The binder covers a largely helical surface of an ester cyclase, where aromatic and small nonpolar side chains lie among histidines and threonines, with charged residues around the edge. It is a 64-residue minibinder that meets this surface with its strands and the loops between them.

Target sequence: MSAEENAALVRRYFAECVARLGGPDRDRALALADELLTDDFVMFYNNDTDEEAGHGRTHHKAFLVTHARNFPDDHWTVEALVAEGDTVACRWRIQSKHARTGSSIDVRAADFFRVRDGRLAELRRFLDFKGLDQQKVRPRT

Starting binder sequence: MRKIRVRVVKDYFSDFILIEVVDEETGKEVVVIADKDVDIEDLENLDIEDLEQVDDDPNIFVIR

Predicted structure:
């Protein structure tokens, strides 16, 4: 697929899959993950090893469900996106309220996707977990 | 009796863990979502028949 098609695939993942898990279209969003992700899709955070990584499309769908349960009213923004070859890199921002603690979060991360056979095959995500953990317990005001 | 292989995968946005369960007879893998503070030593008491299936996905379940 072209770089432009790969960029569109990633934008669809965020806009139609991830962003829709908290609403009435959740079943369709999870079904869309079967179209967008390879069966062997893998997700890495930061310095994750292969053993630490989340392997498989089923695993990633479960990960997305856990996210939606914690942040049912999240707002995802893709702030920048660059595509070249089979690689798509983006920076995104999530603004939400943690369901358990009631604390607001406002976090940015960088994602590197690899595309294979017209589907997302790999996601490497870089995120400041110390900052996120501090926001999760901090009173809003 | 099902044999359970537990692999905990980090979820930095969530208070949940993912429990990977493999049916040794068929090789089918299901994923169970549980609270982070679930007692993993009690997983032998896990009854998948009592679990809530997530959004009609036959391979994803939740425990409270």
């Amino acid at each position: 697929m072209s770089a432009e098609e790969n960029a569109a695939l990633v934008r669809r993942y965020f806009a139609e899959c991830v962003a829709r898990l908290g609403g009435p279209d959740r079943d369709r969003a999870l079904a869309l993950a079967d179209e967008l992700l390879t069966d062997d899709f893998v997700m890495f955070y930061n310095n994750d090893t292969d053993e630490e990584a989340g392997h498989g499309r089923t695993h990633h769908k479960a990960f997305l469900v856990t996210h939606a349960r914690n942040f049912p009213d999240d707002h995802w923004t893709v702030e920048a996106l660059v595509a070249e070859g089979d690689t798509v890199a983006c920076r995104w921002r999530i603004q939400s309220k943690h369901a358990r603690t009631g604390s607001s979060i406002d976090v940015r991360a960088a994602d590197f996707f690899r595309v294979r056979d017209g589907r997302l095959a790999e996601l490497r995500r870089f995120l400041d977990f110390k900052g996120l953990d501090q926001q999760k317990v901090r009173p809003r005001t | 009796m099902r044999k359970i292989r537990v692999r905990v995968v980090k979820d930095y946005f969530s208070d949940f863990i993912l429990i990977e369960v493999v049916d040794e007879e068929t090789g089918k893998e299901v994923v169970v979502i549980a609270d982070k503070d679930v007692d993993i030593e009690d997983l032998e008491n896990l009854d998948i028949e009592d679990l809530e299936q997530v959004d009609d996905d036959p391979n994803i379940f939740v425990i409270r």

Nothing here is measured, and all structures and effects on binding are computed predictions. Each variant is built on the baseline, the best design so far, and compared with it. Mutations are always in the binder.

The first variant is Glu29→Gln/Asp55→Ser. Glu29, on strand 3, has no lasting target contact. Loop residue Asp55 forms a salt bridge with target Arg26 and touches Leu30, but also lies near the target's Asp27. When the pair is modeled, the complex is stabilized, and this variant becomes the baseline. Gln29 makes no steady contact and Ser55 only grazes the target, while binder Val54 gains a backbone hydrogen bond to Arg26. Relief of the repulsion with Asp27 may outweigh the lost bridge, although neither mutation is tested alone.

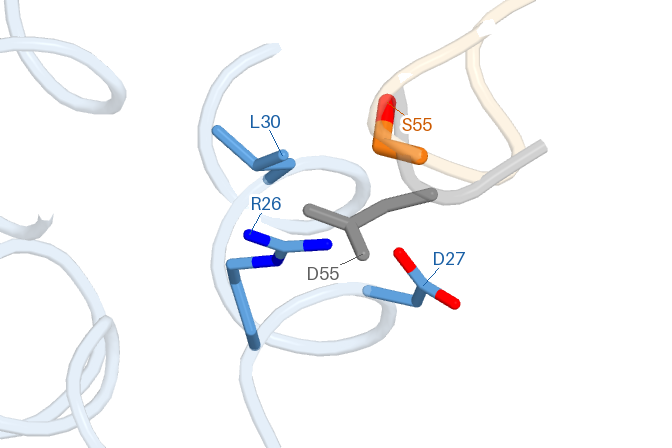
Asp55→Ser, with the old side chain gray, the new one orange, and target Arg26, Asp27 and Leu30 blue. Only one of the repeated predictions is pictured each time, with dashes for its possible hydrogen bonds; a bond that most other predictions lack is treated as absent in the text.

In Leu18→Ser/Asn59→Thr, the strand 2 leucine rests against target His59, Ala62 and Phe63, and the loop asparagine brushes target Thr58. The predicted effect on binding is a large loss. The binder cannot be placed reliably, so its new contacts are unknown. A small polar serine would plausibly leave a gap over the nonpolar patch that leucine covers.

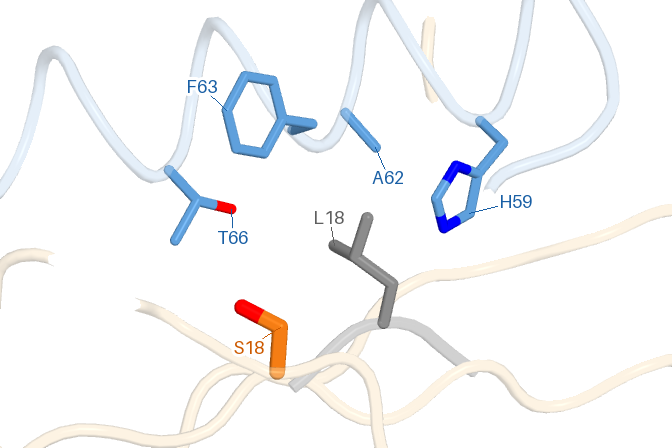
Leu18→Ser beside target His59, Ala62, Phe63 and Thr66.

Val31→Ile/Val54→Ala/Ser55→Phe/Arg64→Ile alters strand 3, where Val31 touches target Thr58 and Ala62, and three loop positions. Val54 bonds through its backbone to target Arg26, Ser55 skims the same region, and Arg64 has no steady partner. Against the baseline, this variant is predicted to bind far more weakly. No dependable pose emerges. Crowding at position 31 or 55 is possible, but the four effects cannot be separated.

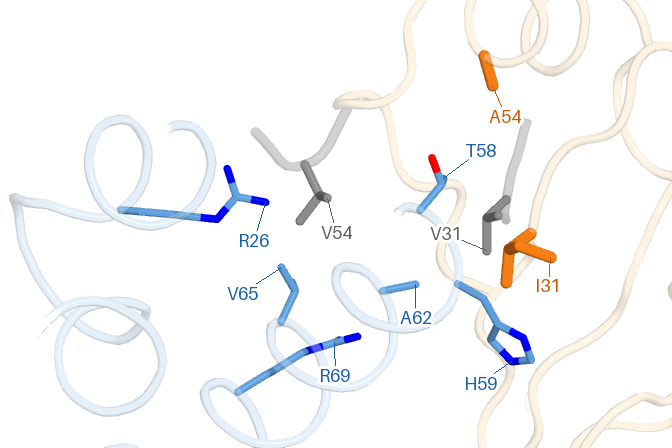
Val31→Ile and Val54→Ala, with target residues including Arg26, Thr58 and Ala62.

Tyr12→Lys/Ser14→Thr changes the loop after strand 1, where Tyr12 lies against target Phe129 and Ser14 scarcely reaches target Thr66 and Asn70. With these mutations, predicted affinity climbs, and both are kept. Lys12 still touches Phe129 and adds a salt bridge to target Asp48, while Thr14 settles against target Thr66, His67 and Asn70. Lysine offers both a nonpolar stem and a charged tip, and threonine's extra methyl group probably improves the fit, together offsetting the lost bridge between binder Asp15 and target Arg100.

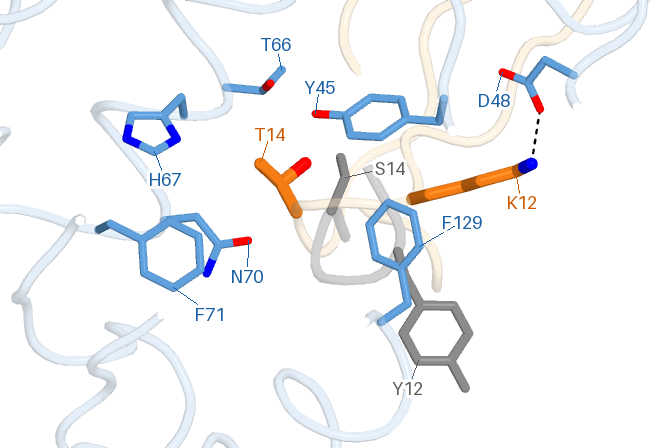
Tyr12→Lys/Ser14→Thr near target Asp48, Thr66, His67, Asn70 and Phe129, with the old binder laid onto the new pose.

Next comes Asp11→Trp/Lys12→Val/Leu18→Tyr/Val31→Ile. Asp11, on strand 1, touches target Phe63 and hydrogen-bonds to Thr66, and Lys12 bridges to target Asp48. Leu18 and Val31 both meet target His59 and Ala62. In the modeled complex, the set is strongly destabilizing. The pose is too uncertain to read, but three larger side chains may overfill a close-fitting region, and valine cannot supply lysine's charge.

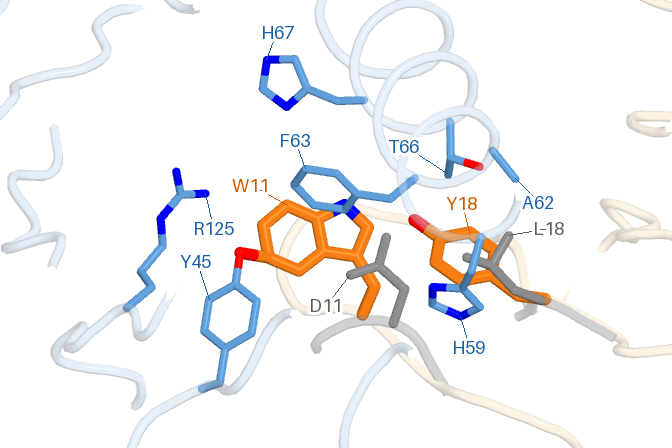
Leu18→Tyr and Asp11→Trp, with target residues including His59, Ala62, Phe63 and Thr66.

Val54→Asp/Val62→Phe replaces a loop valine that holds target Arg26 only through its backbone and a strand 4 valine with no regular contact. The binding prediction is a large gain, making this the new baseline. Asp54 forms a salt bridge with Arg26, and Phe62 reaches target Val65 and Arg69. Either or both could be responsible: one complements a positive charge, and the other covers surface that valine seems too short to reach.

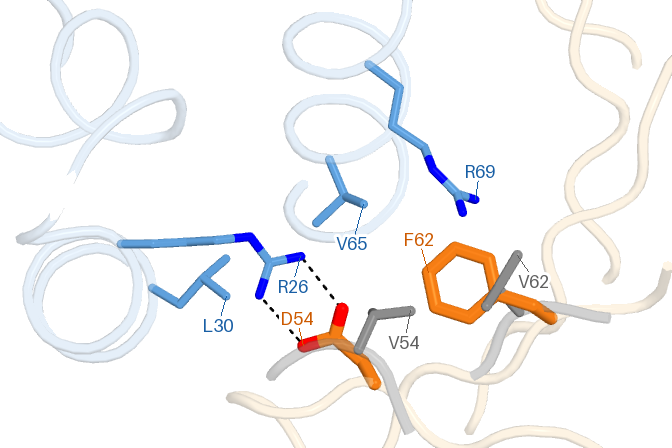
Val54→Asp/Val62→Phe with target Arg26, Leu30, Val65 and Arg69.

Glu20→Pro/Gln29→Glu changes two residues that now hydrogen-bond to the backbone of target His55. Glu20, on strand 2, also bonds to target His59, and Gln29 touches target Thr58. Compared with the baseline, the variant is expected to bind much more weakly. Neither new residue keeps a steady contact. Losing these hydrogen bonds is a likely cause, and proline, which lacks an amide hydrogen, may also disturb the sheet.

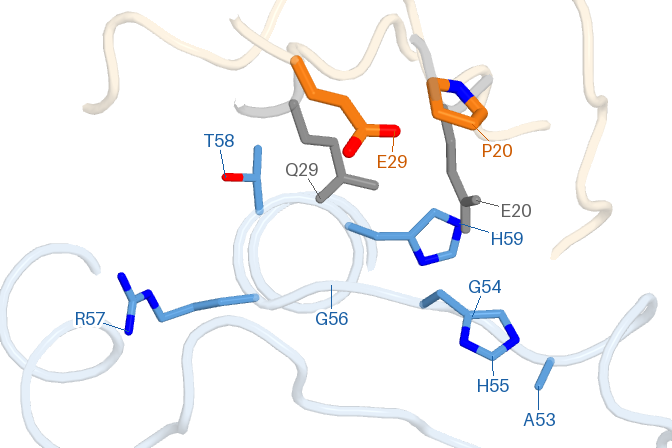
Glu20→Pro/Gln29→Glu beside the target segment from Ala53 to His59.

In Lys12→Trp/Asp56→Trp, the lysine pairs with target Asp48 and touches Phe129, while the loop aspartate pairs with target Arg26 and lies against Asp27. Where both tryptophans are introduced, computed affinity falls sharply. Trp12 retains the Phe129 contact and Trp56 hydrogen-bonds to Asp27, but both salt bridges vanish. The cost may come from the lost charge pairing or from placing bulky rings at polar sites.

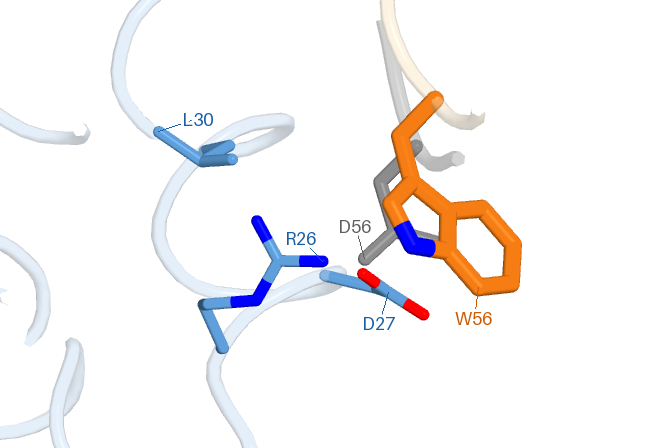
Asp56→Trp with target Arg26, Asp27 and Leu30.

Thr14→Arg/Phe16→Trp/Val31→Ala/Ile33→Ala runs along the target helix at the center of the site. Thr14 contacts its Phe63, Thr66, His67 and Asn70, and Phe16, on strand 2, touches target Thr66 and Arg100. On strand 3, Val31 and Ile33 together cover target Thr58, His59, Ala62, Val65 and Thr66. When these mutations are modeled, the complex is greatly destabilized. Trp16 touches Thr66 and bonds to Asn70, but Arg14 merely grazes target Lys136, Ala31 keeps only Thr58, and Ala33 hardly reaches Thr66. Poorer coverage of the helix probably accounts for the loss.

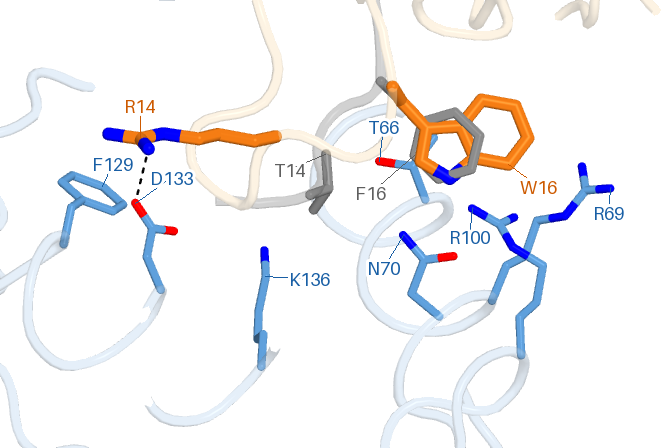
Thr14→Arg and Phe16→Trp near target Thr66, Asn70, Arg100 and Lys136, with the old binder laid onto the new pose.

Asp11→Met/Asp56→Val removes two acids. Asp11 now hydrogen-bonds to target Tyr45 and touches Phe63, and Asp56 bridges to target Arg26. The prediction for binding is essentially no change, so the baseline stays. Met11 keeps the Phe63 contact, and Val56 rests against target Asp27 and Leu30. Neither acid seems essential, perhaps because nonpolar contact compensates. This suggests that the double tryptophan variant suffers from something besides the loss of Asp56's bridge.

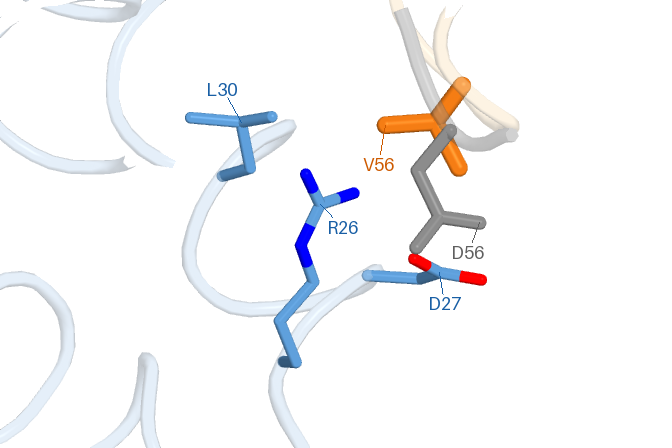
Asp56→Val with target Arg26, Asp27 and Leu30.

In Gln29→Tyr/Asp35→Pro, the glutamine contacts target His55 and Thr58, and the loop aspartate forms a salt bridge with target Arg100. Set against the baseline, the variant has far weaker predicted binding. Tyr29 preserves glutamine's contacts and adds a hydrogen bond to target His59, whereas Pro35 loses hold of the target. The missing bridge or a stiffened loop is therefore the likelier cause, though tyrosine's bulk cannot be excluded.

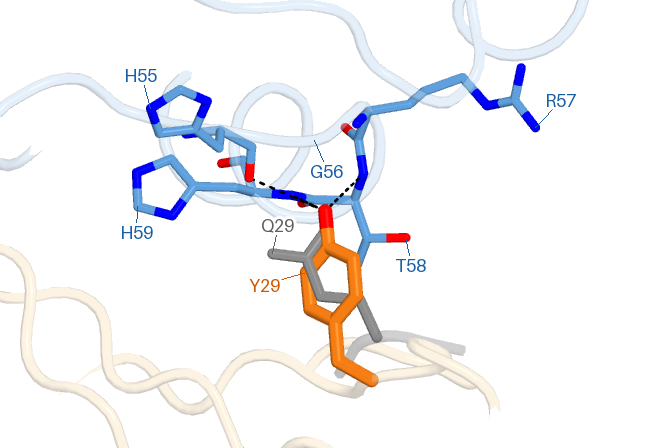
Gln29→Tyr beside the target segment from His55 to His59.

Phe13→Tyr/Phe16→Asp/Leu43→Ile/Ser55→Pro involves two aromatic residues: loop Phe13 lies against target Phe63, His67 and Leu132, and Phe16 against target Thr66 and Arg100. In other loops, Leu43 makes no steady contact and Ser55 brushes target Arg26. With these mutations, modeled affinity rises, and all four enter the baseline. Tyr13 gives up Phe63 but nestles among target His67, Phe71, Leu127, Phe129 and Leu132, and Asp16 hydrogen-bonds to target Thr66 and Asn70. Ile43 and Pro55 add no contacts. The gain plausibly comes from a better-enclosed ring and a polar residue facing polar partners, though the shares are unknown.

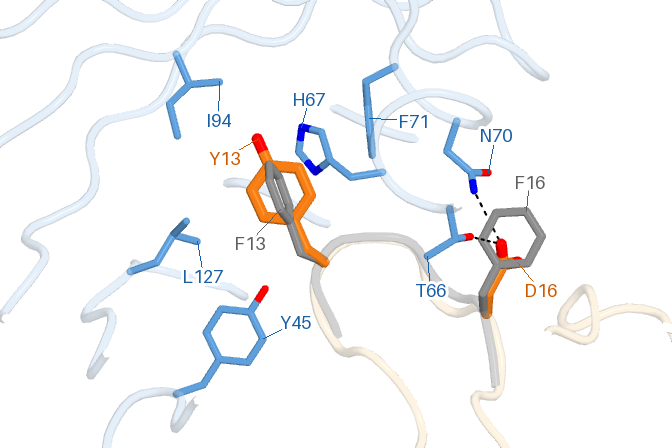
Phe13→Tyr and Phe16→Asp, with target residues including Thr66, His67, Asn70, Phe71 and Leu127.

Lys3→Asn/Lys36→Pro replaces two loop lysines, the first without a target partner and the second near the like charge of target Arg100. When the pair is modeled, the complex is about as stable as before, and neither is kept. Asn3 stays out of contact, and Pro36 just reaches Arg100. Any repulsion removed here may be weak, as it often is between flexible, solvated side chains.

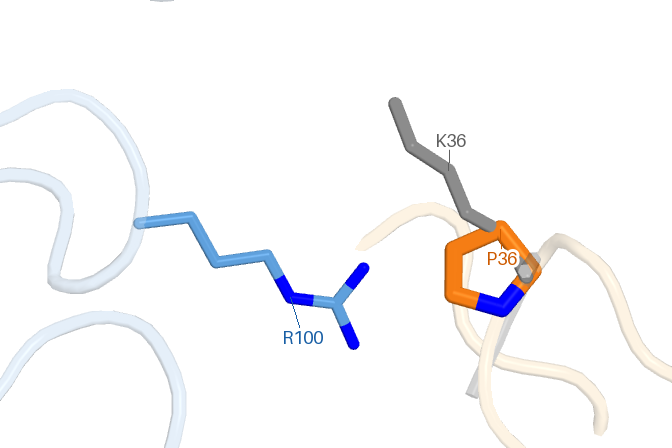
Lys36→Pro beside target Arg100.

Glu25→Asp/Asn59→Asp also concerns loops: Glu25 has no persistent contact, and Asn59 lightly meets target Thr58. The computed verdict on binding is no appreciable change, and the baseline stands. Each aspartate behaves like the residue it replaces, suggesting that these positions contribute little to the interface.

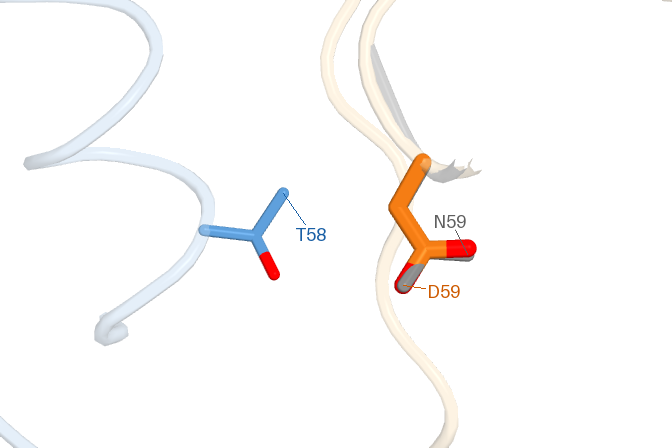
Asn59→Asp beside target Thr58.

In Asp11→Gln/Glu20→Asp/Ile33→Arg/Asn59→Gln, the original residues respectively touch target Phe63, bond to His55 and His59, cover Ala62, Val65 and Thr66, and graze Thr58. Relative to the baseline, this variant is predicted to bind much less tightly. Gln11 and Gln59 make only glancing contact, and the shorter Asp20 keeps His59 but loses His55. Arg33 gives up isoleucine's contacts and brings a positive charge near target Arg69. Lost packing, shorter reach and repulsion may all contribute.

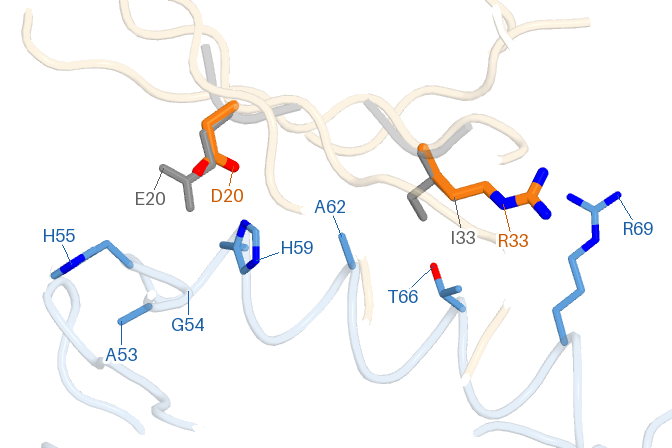
Glu20→Asp and Ile33→Arg, with target residues including His55, His59, Ala62, Thr66 and Arg69.

Val6→Leu/Leu46→Ile exchanges nonpolar residues on strand 1 and in a loop, neither in steady contact with the target. Where these mutations are made, predicted affinity is roughly preserved, and the baseline is retained. The new residues also stay clear of the target, and the fold appears to tolerate such conservative exchanges.

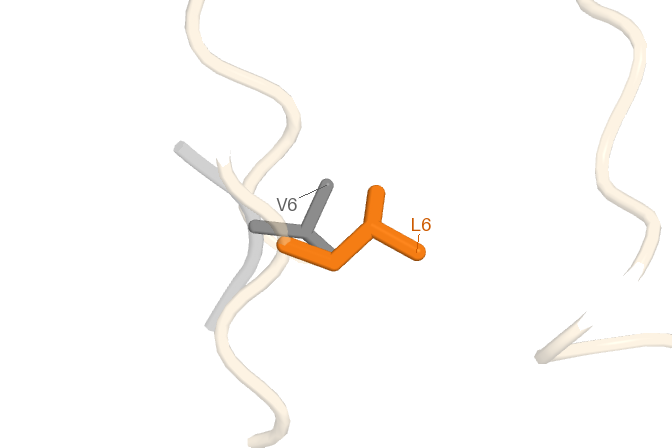
Val6→Leu, with no target residue close enough to be drawn.

The best design overall carries Tyr12→Lys/Phe13→Tyr/Ser14→Thr/Phe16→Asp/Glu29→Gln/Leu43→Ile/Val54→Asp/Asp55→Pro/Val62→Phe. It is predicted to bind far better than the starting binder, and its interface is modeled with confidence.

Final binder sequence: MRKIRVRVVKDKYTDDILIEVVDEETGKQVVVIADKDVDIEDIENLDIEDLEQDPDDPNIFFIR

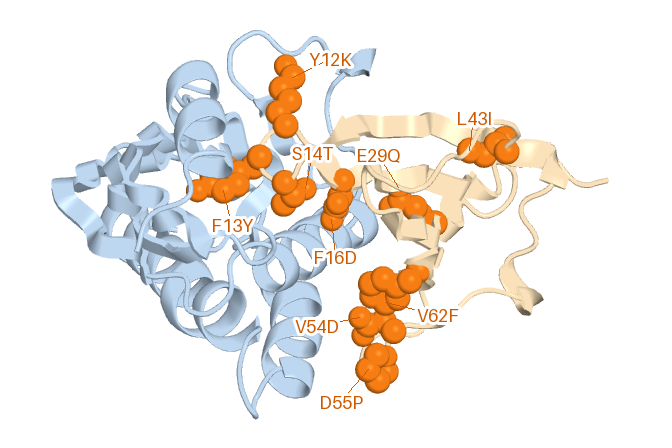
The final complex, with the target pale blue, the binder pale orange, and side chains that differ from the start as orange spheres.

The predictions favor a binder that covers the target's central helix with medium-sized nonpolar side chains, here Leu18, Val31, Ile33 and Ile60, extended by Phe62 over target Val65 and Arg69. In and beside the loop after strand 1, they favor Lys12 to reach target Asp48 and Phe129, Tyr13 among the target's aromatic residues and leucines, and compact, polar Thr14 and Asp16 against target Thr66 and Asn70. Around this center, they favor hydrogen bonds from Glu20 and Gln29 to target His55 and His59, and acids at binder positions 35 and 54 facing target Arg100 and Arg26.

Because the mutations come in groups, each single-position preference is an inference. With that limit, the predictions argue against shrinking or overfilling the nonpolar center, putting proline in place of a residue that anchors a polar contact, adding bulky aromatics near target Arg26 and Asp27, and placing a positive charge at binder position 33, next to target Arg69.